A phenylalanine stands out in this site, a lone aromatic ring on a surface that is largely polar and charged. It belongs to the target, a pentapeptide repeat-containing protein from Actinomycetes, of which this sequence may be a single domain.

Target sequence: MADRPHAVPTPPTDSEVVGERWDDADLSGRTFTRVAFRDVDLTEVSAAGATFDACSFHDCDLNAARFSDTGFLNCTFTKASFFGARFEGCKLVGSTFDRCRFGAFEVVGGSWHLAGLPRADLRRTVFRRVDLREADLTGARLDDATLHHVDLSGAWLHQADLSGADLRGSDLSGLDPVATQLARAVVDLDQAIVLVRALGLKVEEEVPMTD

Starting design, a 75-residue minibinder: MTELQKLLEEEAKRLDHSDERLAKNMEVLVKIIKERGDTLSKEDIKEIIENAFEKEADKEETKKFLKKVKKLLGE

Here is the predicted structure of the unmutated complex.
């Protein structure tokens, strides 16, 4: 074996999963670190308490996947499909989504702090009780989405479309109502005051009739 | 949506031996339609189906199938 003049370096010890079918798999309690998933079928996978750390997902199907209490930390998703997927109590801190598909997509609880969803098509999706602080939603389409009790403080919403979205209970302090489409969006009274103040108006007590 | 569910189930059977991943996606879509019925928009369903068949768009059987889908969804 010493006669091999151009020895091939040992490949990285685990860095890729390519073209495999993991549909219906239960990944609970598993930890994946710096794994690249390419063309993997993750349809209907379930996971409770799993961790994906610095993983990438390219051309993967995660349709109807169910994740609970699972972390996707600094992960990237490229051309991944999520129709019917549900994330419950998950952490997607710093994770980014590029050219992904989100039909019938639901997120309940958890943290998407610093997540990247620029120009994502999130029309009619559901987010409930989600931390989206400082998320990049620049140019995202959130038409008719449900964003109930979502923390959007510090989020980047320039050019986002929230037409018809139900925003009740969400923190809108980072939203610029001039830079976003809000036609027919549903807000509560506290949020209405926040938006009026973002337009530069002052909100004060009523002037008594006798003054 | 019963007619659409039957159409999707038939398409999944047609694909079962030629494109298992696409067949699975159609079966999963039927499950989602059954579970979420009234809250799942016709536009979402259409887009999910069209996106799933994007690489098959040139095939005559796919064109016929997509035409039936559009008709059932009120195209």
């Amino acid at each position: 074996m010493a006669d091999r003049p151009h020895a091939v370096p040992t490949p990285p010890t685990d860095s890729e999963v390519v073209g495999e079918r993991w549909d219906d798999a239960d990944l609970s309690g598993r930890t994946f670190t710096r794994v690249a998933f390419r063309d993997v079928d993750l349809t209907e996978v379930s996971a409770a308490g799993a961790t994906f750390d610095a993983c990438s997902f390219h051309d993967c199907d995660l349709n109807a996947a169910r994740f609970s209490d699972t972390g996707f930390l600094n992960c990237t998703f490229t051309k991944a499909s999520f129709f019917g997927a549900r994330f419950e109590g998950c952490k997607l801190v710093g994770s980014t989504f590029d050219r992904c598909r989100f039909g019938a997509f639901e997120v309940v609880g958890g943290s998407w702090h610093l997540a990247g969803l620029p120009r994502a098509d999130l029309r009619r999706t559901v987010f409930r009780r989600v931390d989206l602080r400082e998320a990049d939603l620049t140019g995202a389409r959130l038409d008719d989405a449900t964003l109930h009790h979502v923390d959007l403080s510090g989020a980047w919403l320039h050019q986002a479309d929230l037409s018809g979205a139900d925003l009740r209970g969400s923190d809108l302090s980072g939203l610029d109502p001039v830079a976003t489409q809000l036609a027919r969006a549903v807000v509560d009274l506290d949020q209405a005051i926040v938006l009026v103040r973002a337009l530069g108006l002052k909100v004060e007590e009523e002037v008594p009739m006798t003054d | 949506m019963t007619e659409l569910q039957k159409l999707l189930e038939e398409e999944a059977k047609r694909l079962d031996h030629s494109d298992e991943r696409l067949a699975k996606n159609m079966e999963v879509l039927v499950k989602i339609i059954k579970e979420r019925g009234d809250t799942l928009s016709k536009e979402d369903i259409k887009e999910i189906i069209e996106n799933a068949f994007e690489k098959e768009a040139d095939k005559e059987e796919t064109k016929k199938f997509l035409k039936k889908v559009k008709k059932l969804l009120g195209e």

Every structure and binding outcome here comes from computer modelling, and none is measured. Each candidate makes one substitution in the reference, the best design so far, and is compared with it.

## Candidate 1: Glu20Asp

Q: Binder Glu20, in helix 2, forms a salt bridge with target Arg21. With Glu20Asp, would the binder hold on more firmly?

A: No, far less firmly, the model predicts. The shorter aspartate hardly reaches the arginine. Binder Arg21 loses its hydrogen bond to the backbone of target Asp59 and binder Asn25 leaves target Phe83, although binder Lys55 gains a salt bridge to target Asp39. These wider shifts may contribute to the loss.

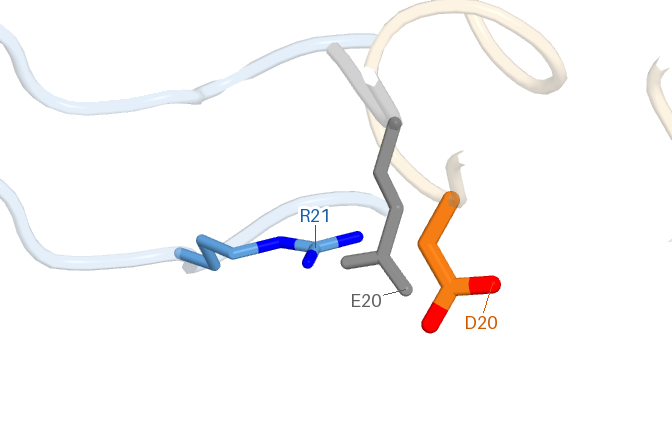
Glu20Asp beside target Arg21, with the old side chain gray, the new one orange and the target's residues blue. Dashes in these pictures mark polar contacts in a single prediction; a bond that most other predictions lack is treated as absent in the text.

## Candidate 2: Arg21Gln

Q: The binder's own Arg21, in helix 2, rests against target Asp41, forms a salt bridge with Asp61 and hydrogen-bonds to the Asp59 backbone. If the binder carries Arg21Gln, does binding get stronger?

A: No, predicted binding weakens sharply, and the model cannot place the binder reliably. Neutral, shorter glutamine is probably a poor match for this cluster of acids.

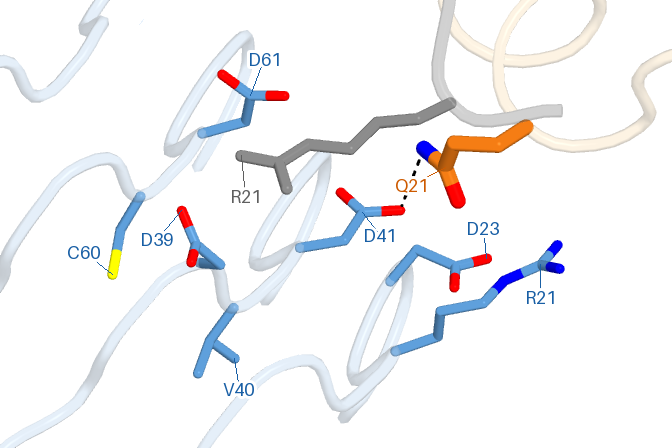
Arg21Gln with target Asp39, Asp41, Asp61 and their neighbours.

## Candidate 3: Val28Lys

Q: Binder Val28, in helix 2, nestles against target Thr43, Glu44 and Phe83. Is Val28Lys likely to gain or lose affinity?

A: It is predicted to lose a great deal, and no dependable binding arrangement emerges. Despite the nearby glutamate, a long, charged lysine probably fits badly where compact valine sits.

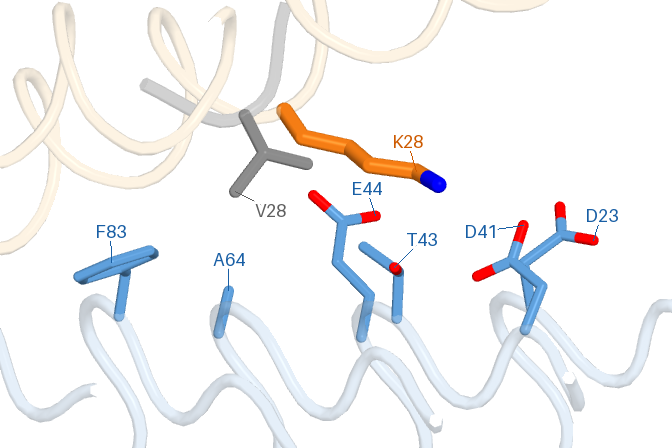
Val28Lys with target Thr43, Glu44 and Phe83.

## Candidate 4: Asp44Arg

Q: Binder Asp44, in helix 3, lies against target Arg124 in a salt bridge. Gain, loss or no change from Asp44Arg?

A: A large predicted loss, with the binder's placement uncertain. Reversing the charge probably turns attraction to Arg124 into repulsion.

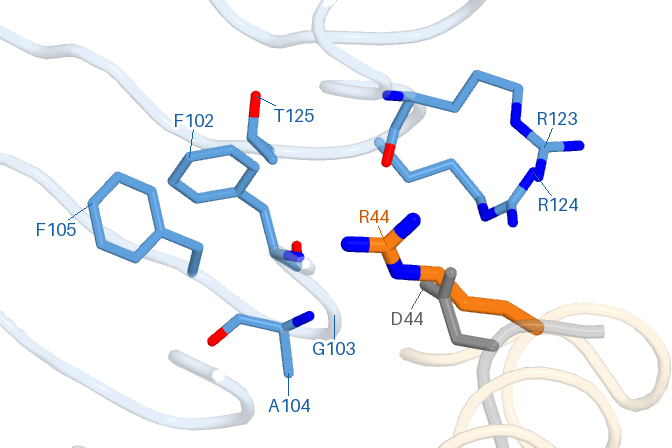
Asp44Arg laid onto the earlier design's pose, near target Gly103, Arg123 and Arg124.

## Candidate 5: Leu29Ile

Q: Binder Leu29, in helix 2, only grazes target Phe83. Would Leu29Ile give a firmer hold?

A: No, the predicted hold is about as firm as before. Isoleucine settles against the ring, while binder Asn25 loses its hydrogen bond to target Asp61. The two changes may offset each other, and the reference keeps leucine.

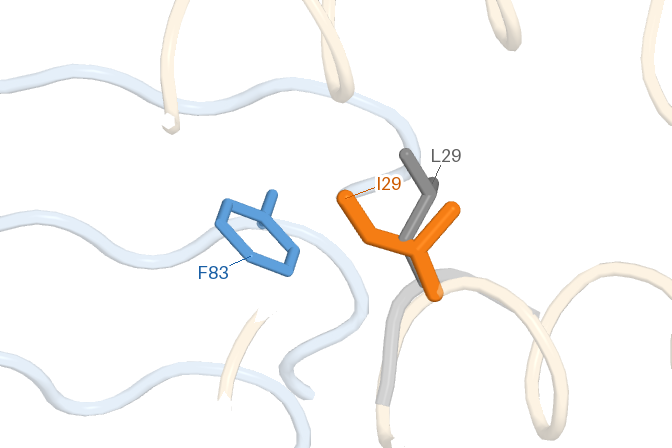
Leu29Ile beside target Phe83.

## Candidate 6: Leu29Asp

Q: If the binder carries Leu29Asp at that same spot on the edge of target Phe83, does binding strengthen?

A: No, it is expected to weaken greatly, and the modelled complex is unreliable. Since leucine and isoleucine both serve, the position probably needs a nonpolar side chain, either to face the ring or to support the binder's fold.

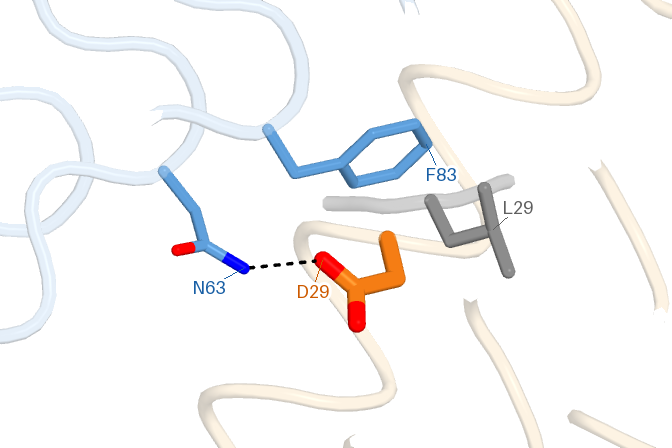
Leu29Asp with target Asn63 and Phe83.

## Candidate 7: Lys31Tyr

Q: Binder Lys31, in helix 2, makes a salt bridge with target Glu44. Is Lys31Tyr likely to gain or lose affinity?

A: The prediction is a steep loss. Tyrosine finds no lasting partner on the target, and binder Leu29 moves against target Phe83 as Asn25 leaves it. The missing charge pair is the likeliest cause.

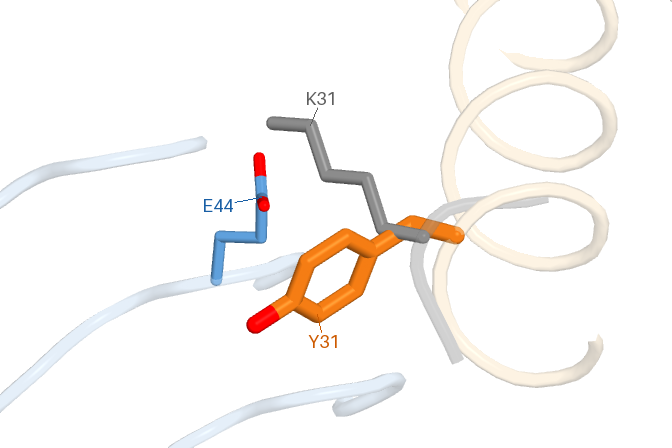
Lys31Tyr beside target Glu44.

## Candidate 8: Lys31Asn

Q: Gain, loss or no change from Lys31Asn, which puts a small polar residue in place of the lysine paired with target Glu44?

A: A large computed loss, with no trustworthy placement of the binder. Two very different neutral residues fare badly here, suggesting that the positive charge matters.

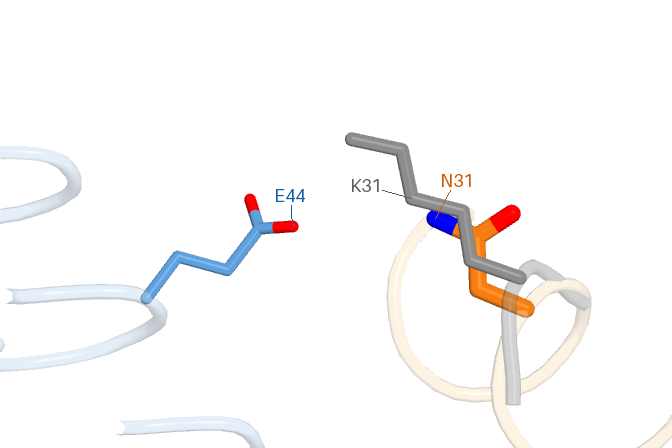
Lys31Asn beside target Glu44.

## Candidate 9: Ile32Tyr

Q: Binder Ile32, in helix 2, leans on target Phe83 and Gly84. Would Ile32Tyr hold the target more firmly?

A: No, much less firmly in the model, which leaves the binding geometry in doubt. Tyrosine's large, rigid ring may not fit so close to the target's backbone.

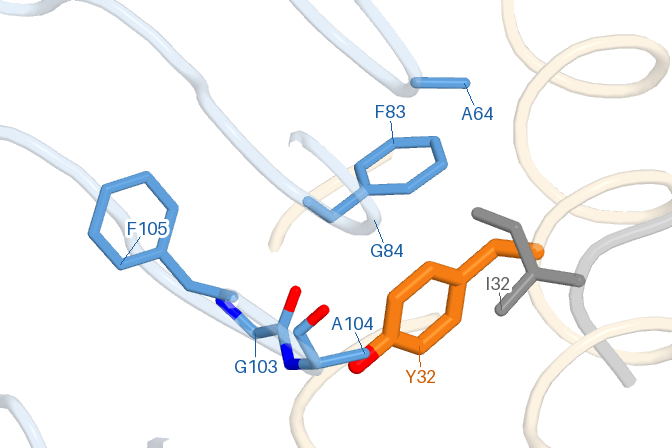
Ile32Tyr laid onto the earlier design's pose, near target Ala64, Phe83 and Gly84.

## Candidate 10: Glu20Pro

Q: Binder Glu20 still pairs with target Arg21 in the reference. If the binder carries Glu20Pro, does binding get stronger?

A: Yes, it is predicted to strengthen, and this candidate becomes the reference. Proline, like aspartate, makes scant contact with the arginine, so losing the salt bridge cannot alone explain candidate 1. The contacts do not explain this gain either; proline may steady the start of helix 2, where its rigid ring is often well tolerated.

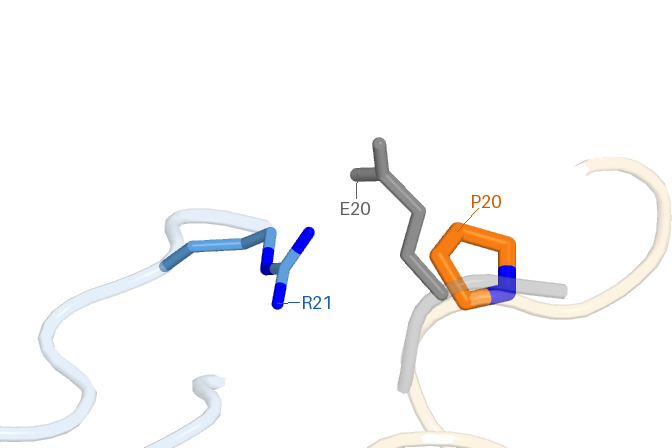
Glu20Pro beside target Arg21.

## Candidate 11: Arg21Lys

Q: Binder Arg21 now hydrogen-bonds to the backbones of target Asp39 and Asp59, while still touching Asp41 and pairing with Asp61. Is Arg21Lys likely to gain or lose affinity?

A: It is expected to lose heavily. Lysine forms a salt bridge with Asp39 and touches Asp61, but the backbone hydrogen bonds disappear. Together with the glutamine result, this suggests that the site needs arginine's broad, hydrogen-bonding guanidinium group as well as its charge.

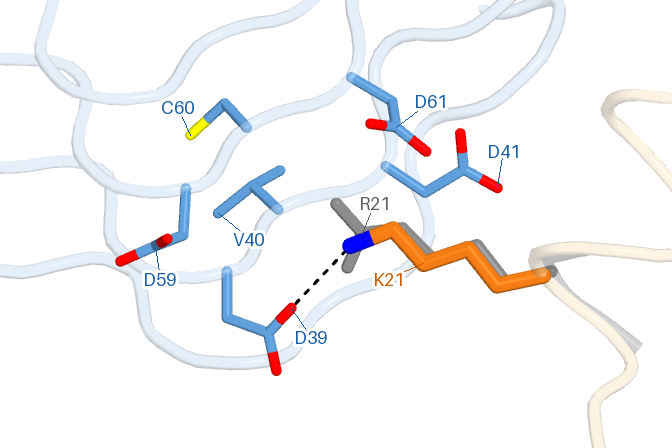
Arg21Lys with target Asp39, Asp41, Asp59 and Asp61.

## Candidate 12: Ile48Phe

Q: Binder Ile48, in helix 3, sits against target Phe83 and Gly103. Gain, loss or no change from Ile48Phe?

A: A predicted gain, so the reference now carries Glu20Pro/Ile48Phe. The new ring meets target Asn63 and Phe83. Binder Leu29 closes on Phe83, Ser41 hydrogen-bonds to target Arg124, and Asp44 touches target Gly103. Meanwhile, binder Arg21 loses its bond to the target's Asp59 backbone, and Asn25 its contacts with target Asp61 and Phe83. Fuller packing around Phe83 probably outweighs those losses.

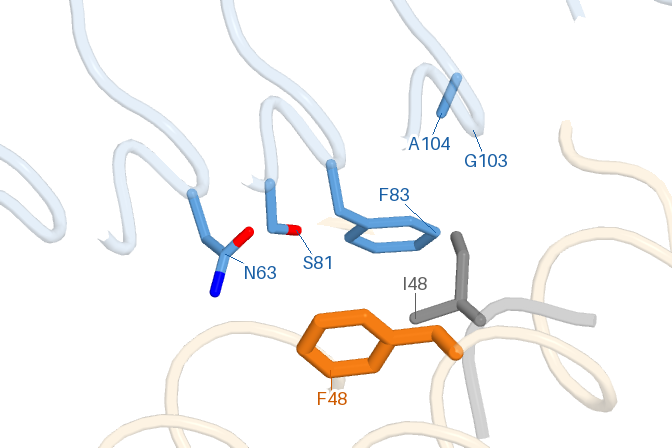
Ile48Phe with target Asn63, Phe83 and Gly103.

## Candidate 13: Ile49Val

Q: Binder Ile49, in helix 3, has no persistent contact with the target. Would Ile49Val make the hold firmer?

A: No, the modelled hold is much the same, and the reference stays. Valine is also out of contact, though binder Glu43 slips off target Arg124. A small trim away from the interface seems to matter little.

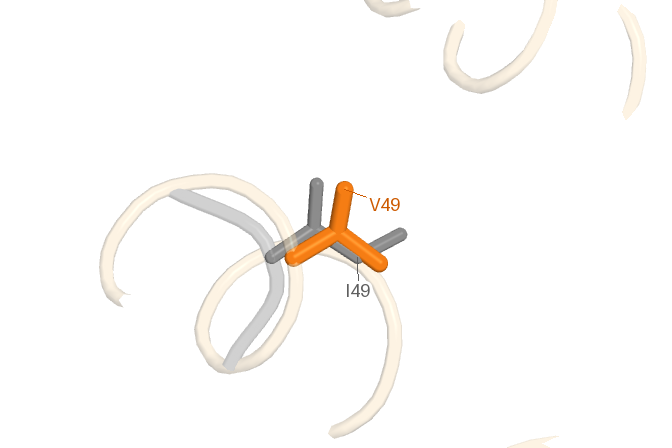
Ile49Val, with no target residue close enough to be drawn.

## Candidate 14: Lys24Arg

Q: Binder Lys24, in helix 2, forms salt bridges with target Asp24 and Glu44 and lies against Thr43. If the binder carries Lys24Arg, does binding strengthen?

A: No, predicted binding stays about the same, and lysine is kept. Arginine pairs with target Asp23 and Glu44, binder Lys31 settles against Glu44, and binder Glu43 leaves target Arg124. This acidic patch appears to accept either positive residue.

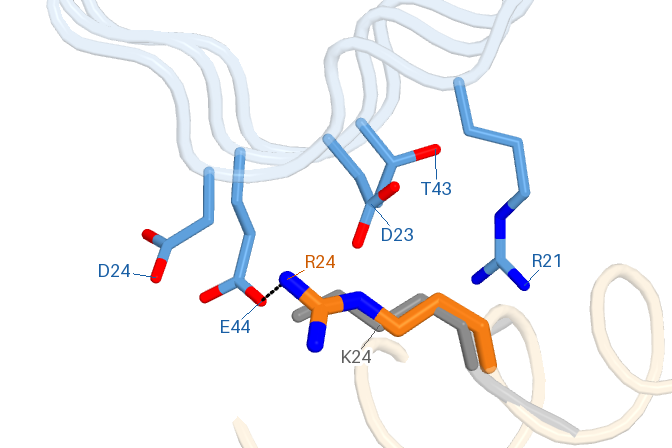
Lys24Arg with target Asp23, Asp24, Thr43 and Glu44.

## Candidate 15: Ile32Glu

Q: Binder Ile32 rests on target Phe83 in the current reference. Is Ile32Glu likely to gain or lose affinity?

A: Likely neither; predicted affinity holds, and isoleucine stays. Glutamate keeps the Phe83 contact and adds a salt bridge to target Arg66. Binder Arg21 regains the target's Asp59 backbone and Leu40 reaches Phe83, while binder Glu43 leaves target Arg124. Flexible glutamate may fit where tyrosine seemingly cannot, its new charge pair perhaps compensating for a less hydrophobic surface.

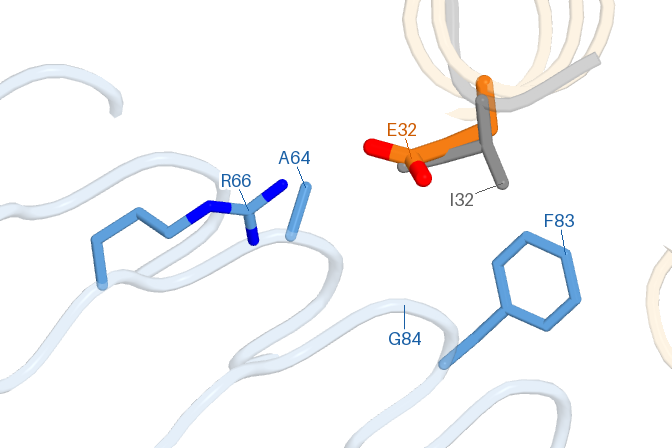
Ile32Glu with target Arg66, Phe83 and Gly84.

## Candidate 16: Glu54Asp

Q: Binder Glu54, in a loop, pairs with target Arg101 in the starting design but now only brushes it. Gain, loss or no change from Glu54Asp?

A: Essentially no change is predicted, so the reference stands. Aspartate drops out of steady contact, probably at little cost because the interaction is already marginal.

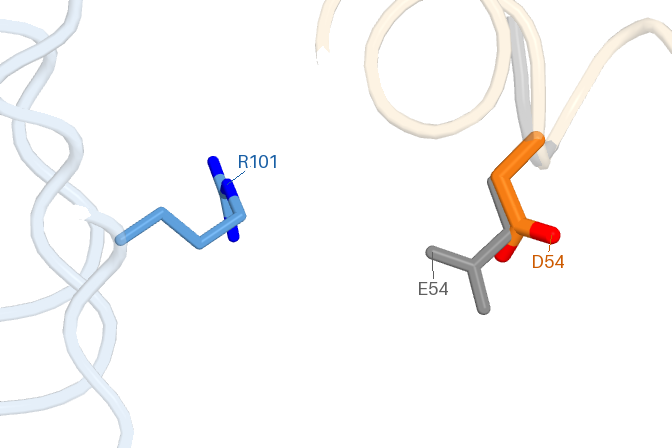
Glu54Asp beside target Arg101.

## What the predictions favor

The best design overall is candidate 12, carrying Glu20Pro/Ile48Phe. Its predicted binding is far better than the starting design's, and its interface is modelled with confidence.

Final sequence: MTELQKLLEEEAKRLDHSDPRLAKNMEVLVKIIKERGDTLSKEDIKEFIENAFEKEADKEETKKFLKKVKKLLGE

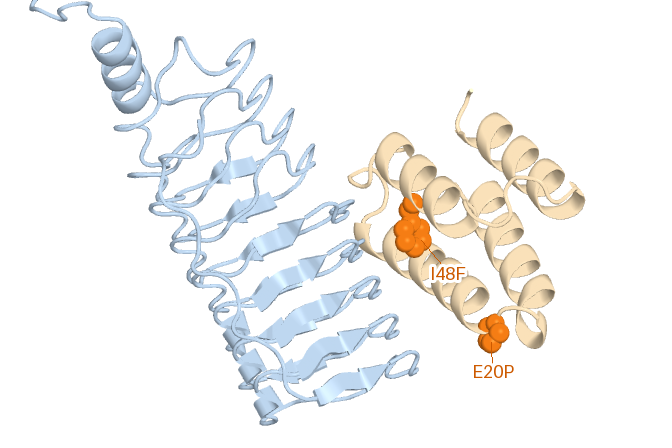
The final complex, with the target pale blue, the binder pale orange and the side chains that differ from the start as orange spheres.

The predictions favor a nonpolar centre around target Phe83 and Thr43: compact valine at binder position 28, leucine or isoleucine at 29, and phenylalanine at 48. Position 32 accepts isoleucine or glutamate, and proline is preferred at 20, perhaps for the helix's sake.

On the target's acidic side, they favor arginine specifically at binder position 21, facing Asp39, Asp41 and Asp61, with lysine or arginine at 24 and lysine at 31 facing Glu44. On the basic side, they favor binder Asp44 against target Arg124. Binder Glu47 pairs with target Arg123 and Arg124, Glu35 with Arg66, and Arg36 with Glu106, though no candidate tests these positions.

The choices to avoid, by these predictions, are aspartate at binder position 20, replacing Arg21 even with lysine, charged residues at 28 or 29, neutral ones at 31, a bulky ring at 32 and a positive charge at 44.